# Side-chain substitutions in a minibinder against a bacterial cyclic nucleotide-binding domain-containing protein

The surface covered by the binder, on a bacterial cyclic nucleotide-binding domain-containing protein, consisted of helices and neighbouring loops bearing both hydrophobic and charged side chains.

Target sequence: MKTLDVVIAEHPFFSGFDPAHTALIAGCGRIAAYQPGEFLFQAGLPADDFFLLRRGTVALELEVPGRGPFRFGTATAGEVIGWSWLFPPYEWQFDARAIDAVGVVRFDGACLRGKCEADPVLGYAVMKAFAGVLVDRFIDTRLQLVDVYGHRG

Starting binder, with 67 residues and three helices: MMTFTEFVSAAARVFRAVERNGGSFDPSDWDPDARRDYEEMLDYLERNGLDSEPLRKLIFAAGVMSR

Co-folded model of the target and the binder:
Amino acid sequence: MKTLDVVIAEHPFFSGFDPAHTALIAGCGRIAAYQPGEFLFQAGLPADDFFLLRRGTVALELEVPGRGPFRFGTATAGEVIGWSWLFPPYEWQFDARAIDAVGVVRFDGACLRGKCEADPVLGYAVMKAFAGVLVDRFIDTRLQLVDVYGHRG
Amino acid sequence: MMTFTEFVSAAARVFRAVERNGGSFDPSDWDPDARRDYEEMLDYLERNGLDSEPLRKLIFAAGVMSR
Repeated sequence: MKTLDVVIAEHPFFSGFDPAHTALIAGCGRIAAYQPGEFLFQAGLPADDFFLLRRGTVALELEVPGRGPFRFGTATAGEVIGWSWLFPPYEWQFDARAIDAVGVVRFDGACLRGKCEADPVLGYAVMKAFAGVLVDRFIDTRLQLVDVYGHRG
Repeated sequence: MMTFTEFVSAAARVFRAVERNGGSFDPSDWDPDARRDYEEMLDYLERNGLDSEPLRKLIFAAGVMSR
């Protein structure tokens, strides 16, 4: 059975971190699993965690008034989701739902923020990693509003 | 003294300022509050012995993505 440190060190998202830093991050994480249909998180709820996907597929969804959920993307093994824990106002902006059996490492955001506060080198690396995700996928509420308006049509 | 949480919050406001200003990564185009946020972020990095080049590249990338 792989230890959490090994799971994190093997994940591509953390390939650029020092081993000492991956150990600190691992201290904030735990292995978790989700059955098909379960939510990892839901829009509007407090964003207290982030998720490093190990196996399975997660649907990224927006509730479209009058039309139900719209899947705007998916995430699979090797991807990280859940960046709202780091940025105010710390609320999820969309739903993340397991399509099949999903395995993750789930990280406590308050724990990691505390470690980043104590170690600015770690903090800057974490901020850079998550800012890259924001730039590449979902950087603000404007993208979500455009998707919502586009589907009301 | 800026905390880590304040540093990240300032970053988010700067990215939003870039977006609001048509992808401009020139701080002189941003509102005064965003310019101050950016200056405090640079000071935070300097005080902690950290290289500001990665931050500037992220701002540039955000500007390109906004256009």

No design was made or assayed; all structures and binding outcomes were computed. Each round modified the running best, initially the starting binder. Residues cited with numbers above 67 belong to the target, and the rest to the binder.

## The target's L86–P88 patch and Y124 helix

Round 1 introduced V8T and S52D. Binder V8, in helix 1, had packed against target L86, F87 and M127, while S52, in helix 3, grazed Y124. The predicted consequence was impaired binding. The pose shifted, T8 kept only F87, and D52 remained marginal. Threonine's hydroxyl probably suited this nonpolar patch poorly.

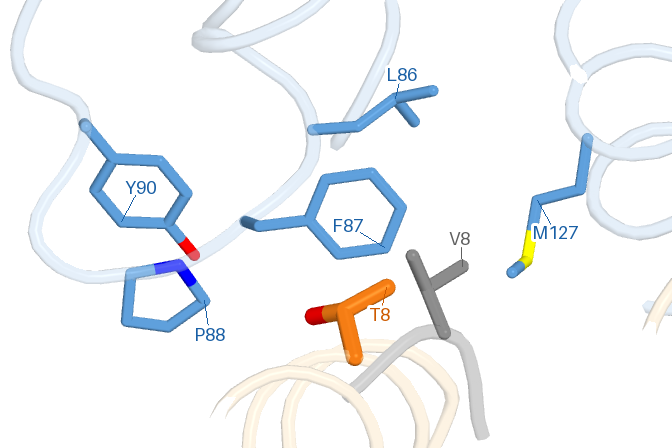
V8T near target L86, F87 and M127, with the old side chain gray, the new one orange and target residues blue. Only one of the repeated predictions is pictured each time, with dashes for its possible hydrogen bonds; the text goes by what most predictions agree on, which may be fewer bonds.

Round 2 combined V8M, in the same patch, with L50V, at a binder loop residue resting on target P120, V121 and Y124. The prediction was for worse binding. In a shifted pose, M8 exchanged L86 for P88, and V50 lost P120. Both remained hydrophobic, suggesting that shape also mattered.

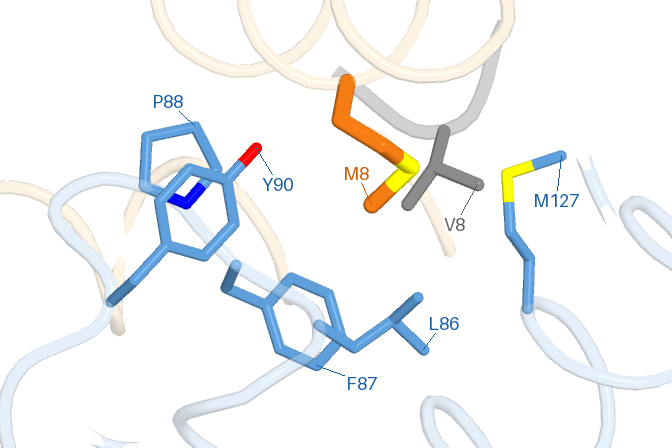
V8M beside target L86, F87, P88 and M127.

Round 3 placed P54V and L55K in helix 3. P54 had touched target K128, and L55 had engaged Y124 through packing and a backbone hydrogen bond. The variant was expected to bind far less tightly. The binder shifted, and V54 retained K128, but K55 found no stable partner. A charge at this nonpolar contact was the likelier cause.

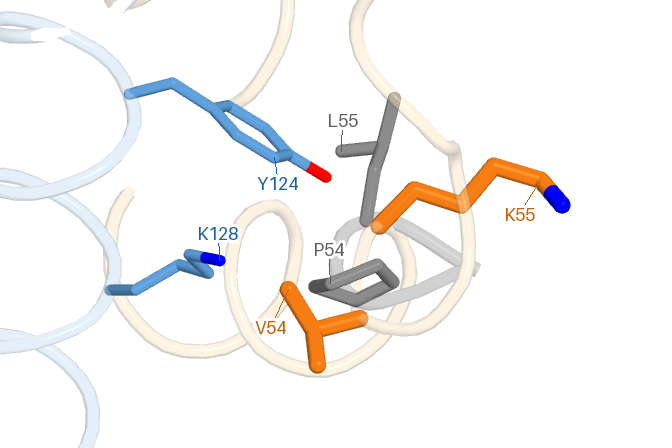
P54V and L55K near target Y124 and K128, with the old binder superposed on the new pose.

Round 4 paired E19I, at a helix 1 salt bridge to target R142, with P54T, beside K128. Relative to the running best, the pair was predicted to roughly preserve affinity, and it was not retained. As the pose shifted, I19 disengaged and T54 added a hydrogen bond to Y124. Either the salt bridge contributed little or new contacts offset its loss.

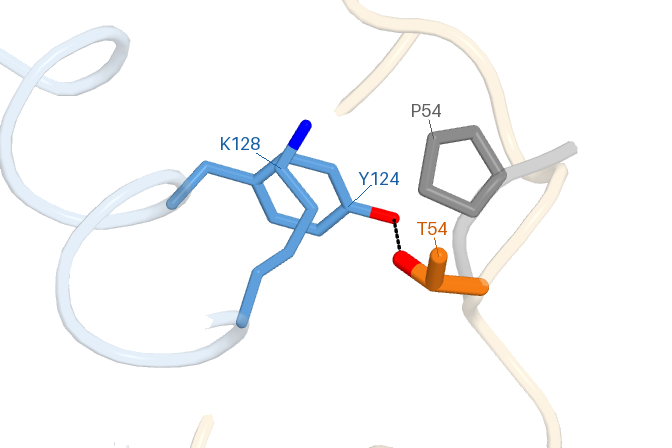
P54T beside target Y124 and K128.

## The start of binder helix 1

Round 5 introduced F4V and E19Y. Binder F4 had lain against target L86, C116, E117 and G123, with a backbone hydrogen bond to E117, while E19 paired with R142. The modelled grip was far looser than before. No reliable pose emerged. Since E19 had been replaced without net cost in round 4, loss of the large F4 ring was the more plausible cause.

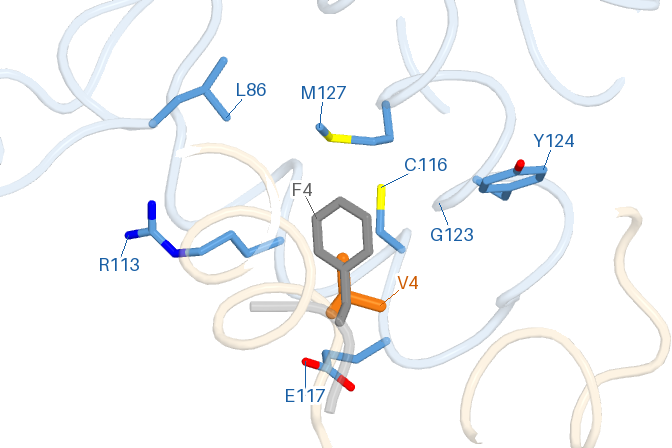
F4V among target L86, C116, E117 and G123.

Round 6 changed that same phenylalanine by F4M and added F7I, where the binder had contacted target Y124 and M127. The computed result was impaired binding. The pose moved, M4 gained M127 but lost L86 and E117, and I7 kept only M127. The aliphatic replacements apparently covered this surface less well than the two rings.

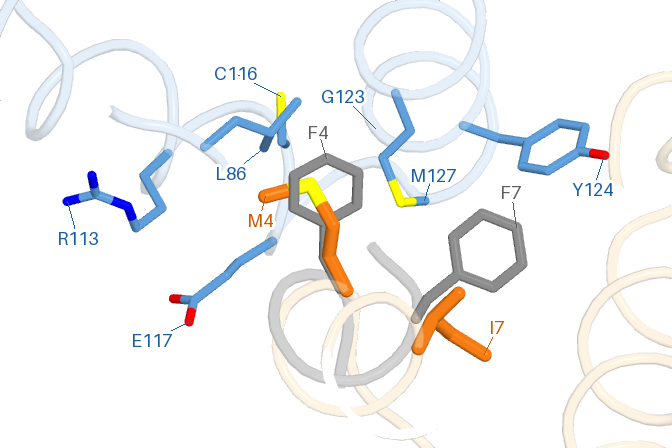
F4M and F7I near target L86, E117, Y124 and M127.

Round 7 combined T5H, at a residue skimming target Y90, R113 and E117, with F7M, at the ring on Y124 and M127. The prediction showed no appreciable difference, so the starting binder remained the running best. M7 lost Y124, while H5 packed against R113 and formed hydrogen bonds with R113 and E117. These effects may have cancelled.

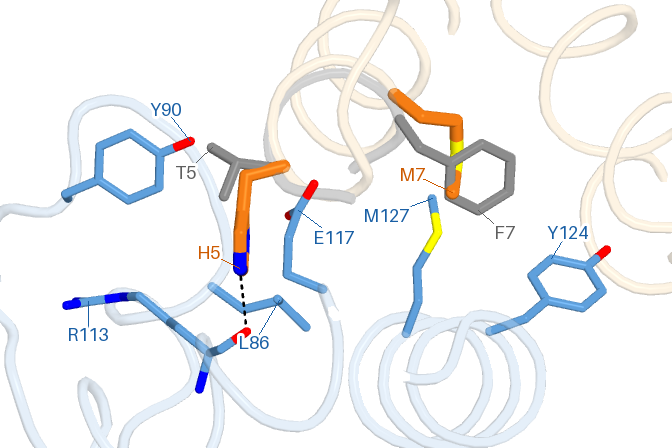
T5H and F7M near target R113, E117, Y124 and M127.

## Binder helix 3 and the region around target V135

Round 8 introduced R16Q in helix 1 and M65R in helix 3. R16 had scarcely reached target T141, and M65 had rested on V135. The variant was expected to bind more tightly and became the running best, carrying both substitutions forward. Q16 made no persistent contact, whereas R65 packed against V135 and I139 and hydrogen-bonded to the V135 backbone. Arginine's long stem and hydrogen-donating tip offered a plausible explanation, although neither substitution was examined alone.

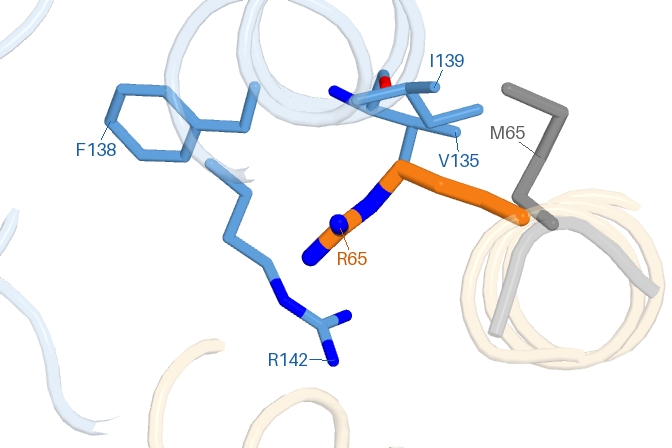
M65R beside target V135, F138 and I139.

Round 9 paired N21S, at a helix 1 position without stable target contacts, with L58H, where helix 3 met target K128 and A131. The pair was predicted to reduce affinity. S21 stayed uninvolved, H58 lost A131, and binder F15 and R65 also lost packing. A polar ring probably fitted poorly against the alanine.

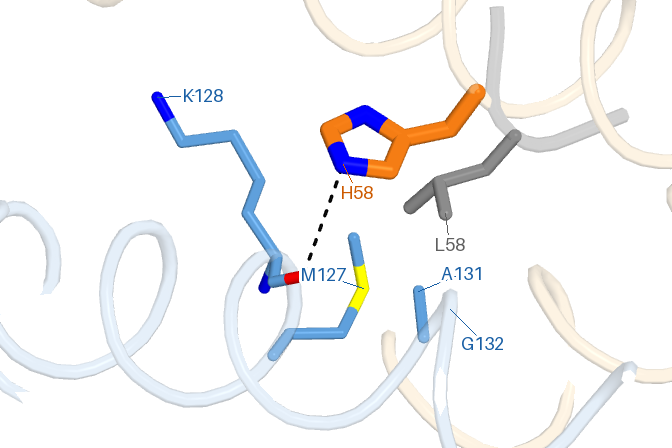
L58H near target K128, A131 and G132.

Round 10 introduced F7P and R65W, replacing the binder's ring on target Y124 and M127 and its arginine on V135 and I139. The predicted hold was far weaker, and the binder could not be placed with confidence. Proline may have distorted helix 1, and tryptophan may have failed to reproduce arginine's hydrogen bonding.

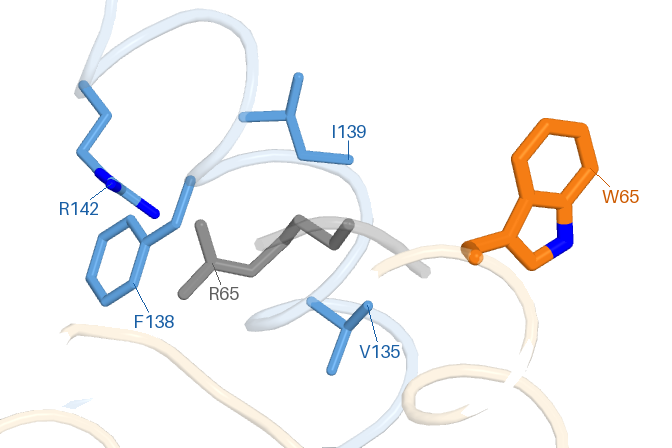
R65W near target V135 and I139, with the variant superposed on the earlier pose.

## Binder helix 2 and the adjoining loop

Round 11 applied L45E in helix 2 and L50V in the loop. Both leucines had contacted target Y124, and L50 also touched P120 and V121. Severe impairment of binding was predicted, with no dependable pose. L50V had appeared in a milder loss in round 2, suggesting an additional penalty for placing a carboxylate beside Y124.

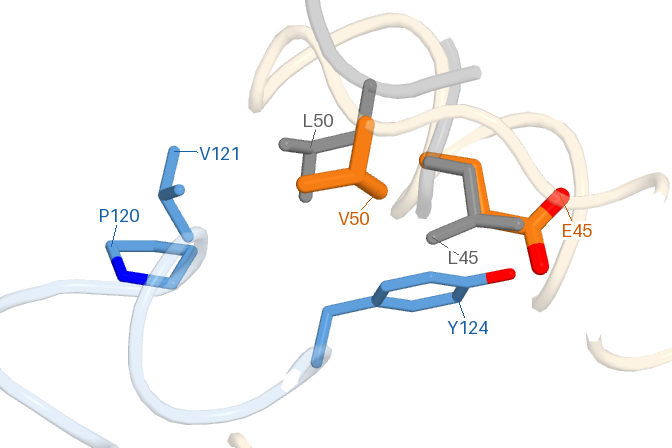
L50V and L45E near target P120, V121 and Y124.

Round 12 combined T3N, near the binder's N terminus and now only brushing target E117, with N48M, at a helix 2 contact with P120. The computed verdict was far worse binding. Both positions kept their partners, binder A62 gained V135, and R65 gained a salt bridge to D140. The contacts did not explain the result.

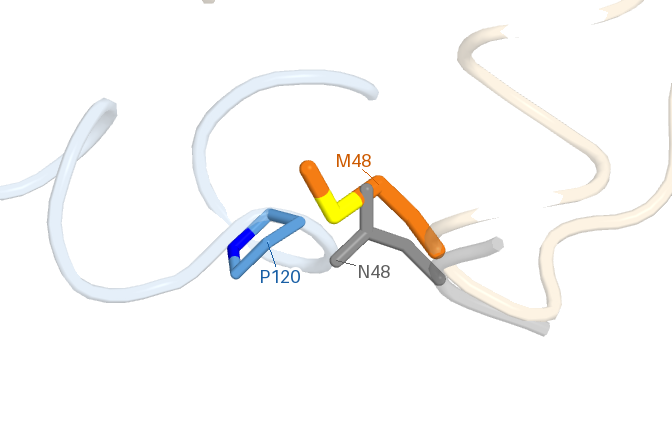
N48M beside target P120.

Round 13 introduced L50M, over target P120, V121 and Y124, and R65Q, over V135 and I139. The binder was expected to bind less tightly. M50 preserved all three contacts, but Q65 lost I139 and the hydrogen bond to V135. The shorter, neutral glutamine therefore seemed the likelier cause.

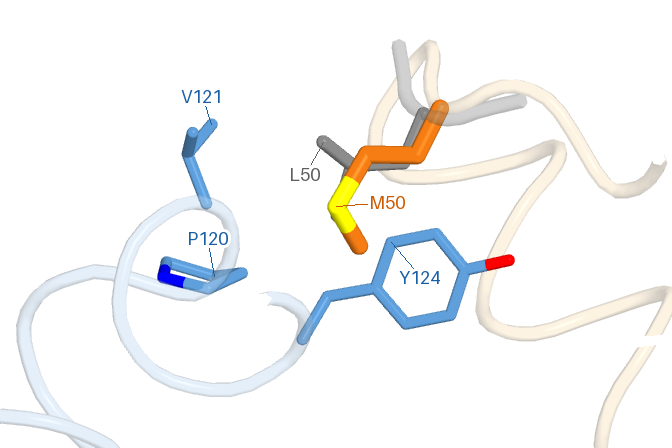
L50M beside target P120, V121 and Y124.

## Binder helices 1 and 3 around target A131

Round 14 paired F15L, at a helix 1 contact with target A131, with N48S, beside P120. The substitutions were predicted to reduce affinity sharply. L15 touched L134 instead, S48 retained P120, and binder L55 and L58 lost packing against Y124 and K128, respectively. The F15 ring may have helped seat helix 3, although both variants lacking N48 fared very poorly.

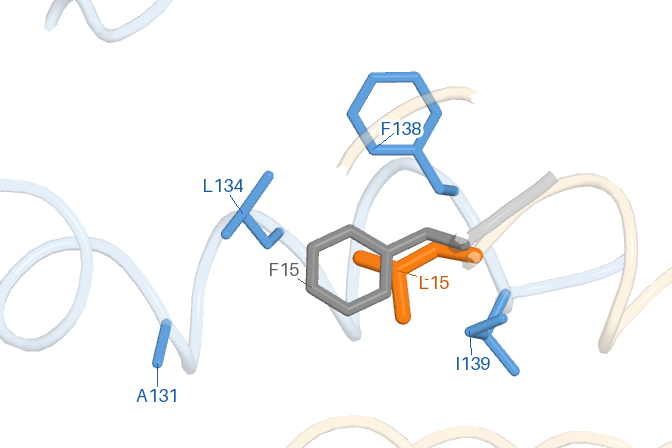
F15L near target A131, L134 and F138.

Round 15 introduced V8W, facing target L86, F87 and M127, and L58F, facing K128 and A131. The modelled grip was much looser than that of the running best. No trustworthy pose was obtained, but two enlarged side chains could have crowded the interface.

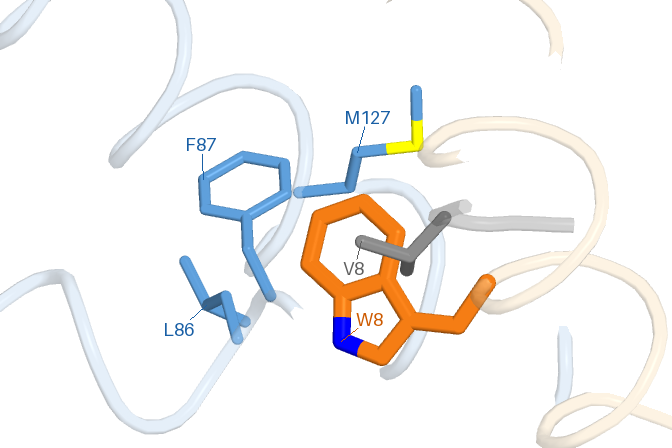
V8W beside target L86, F87 and M127.

Round 16 altered helix 3 by P54W, at the contact with target K128, and R65L, at the contact with V135 and I139. A large impairment of binding was predicted. W54 spread across Y124, M127, K128 and A131, while L65 left V135 and engaged F138, I139 and R142. Binder V8, F15 and L55 each lost an interaction, so the new contacts apparently displaced more useful ones.

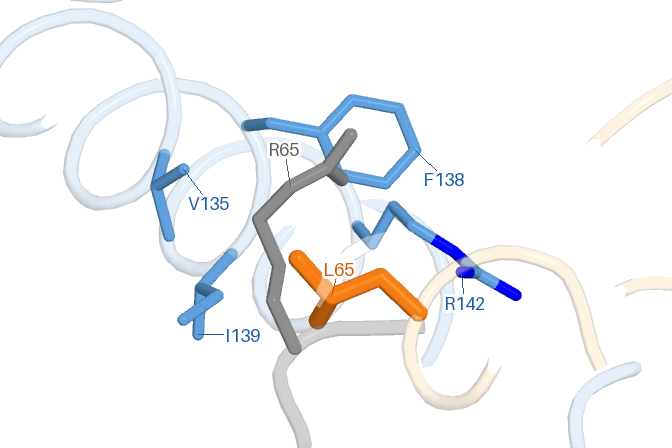
R65L near target V135, F138, I139 and R142.

Round 17 combined L58F, against target K128 and A131, with S66A, at a helix 3 residue grazing R142. The prediction was for far worse binding. A66 had no lasting contact, F58 kept only A131, and binder F15 and L55 lost packing against A131 and Y124, respectively. The larger ring probably displaced its neighbours.

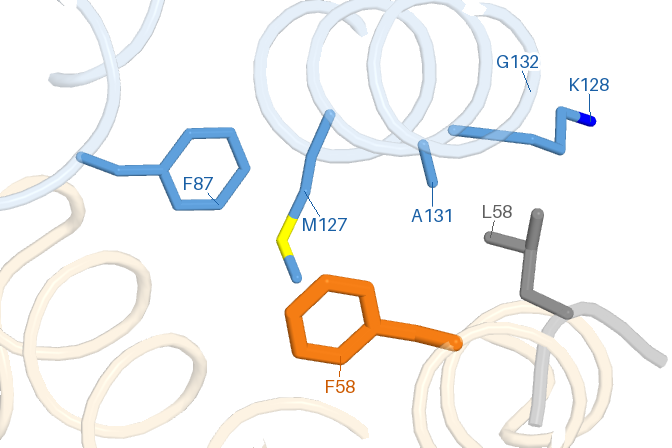
L58F near target M127, K128 and A131.

## Binder helix 1 and the target's F87–Y90 loop

Round 18 paired S9V, where helix 1 touched target P88, with S66A, at the marginal R142 contact. The variant was expected to bind more tightly, and both substitutions entered the running best. V9 retained P88, and A66 had no stable partner. Binder F4 and L55 gained M127 and T5 gained P88, although P54 lost K128 and L58 lost A131. Valine plausibly matched the nonpolar proline ring better than serine did. The presence of S66A here also pointed to L58F as the liability in round 17.

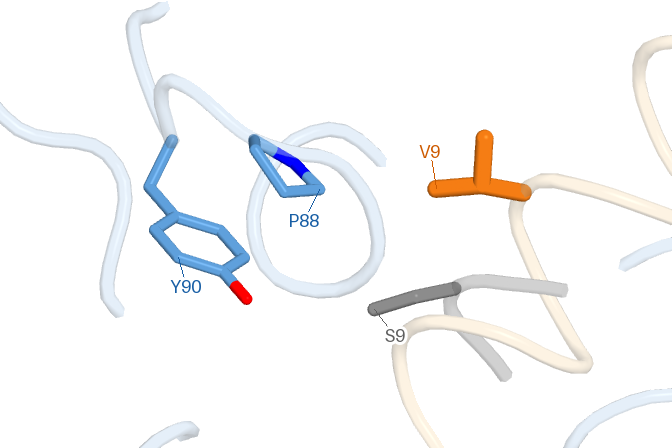
S9V beside target P88 and Y90.

Round 19 introduced V8W and R65H. V8 had contacted target L86, F87 and M127, while R65 now packed against V135 and F138, hydrogen-bonded to the V135 backbone and formed a salt bridge with D136. The pair was predicted to reduce affinity greatly. W8 reached V126 and F130 but lost F87, binder F4 lost L86 and M127, and H65 hardly reached the target. Crowding at position 8 and shortening at position 65 may both have contributed.

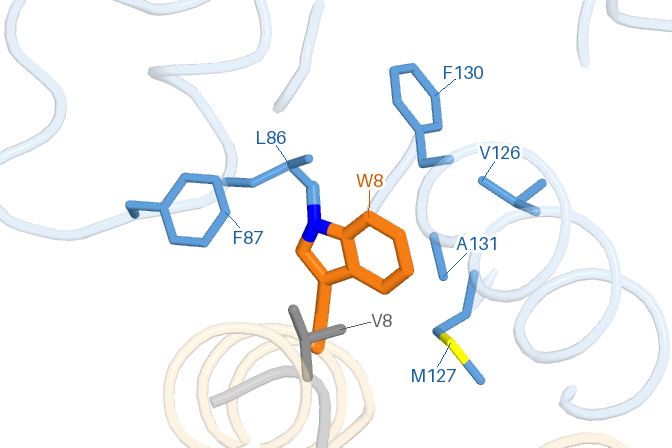
V8W among target L86, F87, V126, M127 and F130.

## The interface as a whole

The best design came from round 18 and carried S9V, R16Q, M65R and S66A. It was predicted to bind far better than the starting binder, with a confidently modelled interface.

Final sequence: MMTFTEFVVAAARVFQAVERNGGSFDPSDWDPDARRDYEEMLDYLERNGLDSEPLRKLIFAAGVRAR

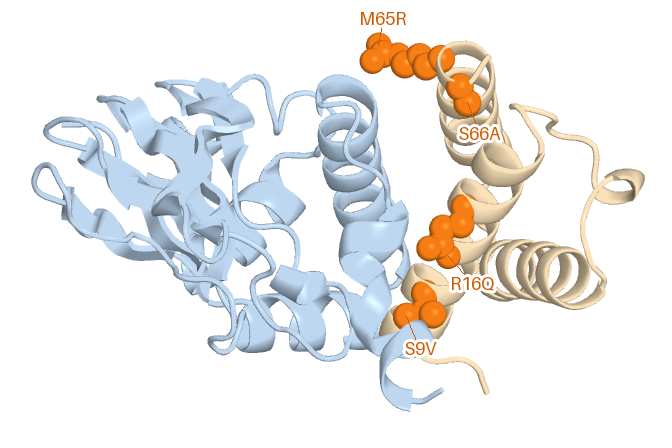
The final complex, with the target pale blue, the binder pale orange and side chains differing from the start as orange spheres.

The predictions favored a closely fitted hydrophobic interface, although paired substitutions left individual preferences as inferences. On binder helix 1, this meant an aromatic F4 against target L86, C116 and G123, a compact nonpolar V8 against L86, F87 and M127, and valine at position 9 against P88. Binder F7, L45, L50 and L55 supplied nonpolar packing around target Y124, though methionine at position 7 was tolerated alongside T5H. Keeping F15, N48 and L58 was also favored, whereas E19 and P54 could be replaced together by isoleucine and threonine. At position 65, the preferred residue was arginine, which could pack against target V135, hydrogen-bond to its backbone and reach D136.

The predictions disfavored charge at binder positions 45 and 55, polarity or added bulk at 8 and 58, smaller side chains at 4 and 15, proline at 7, and bulky replacements that gained new contacts at the expense of existing ones.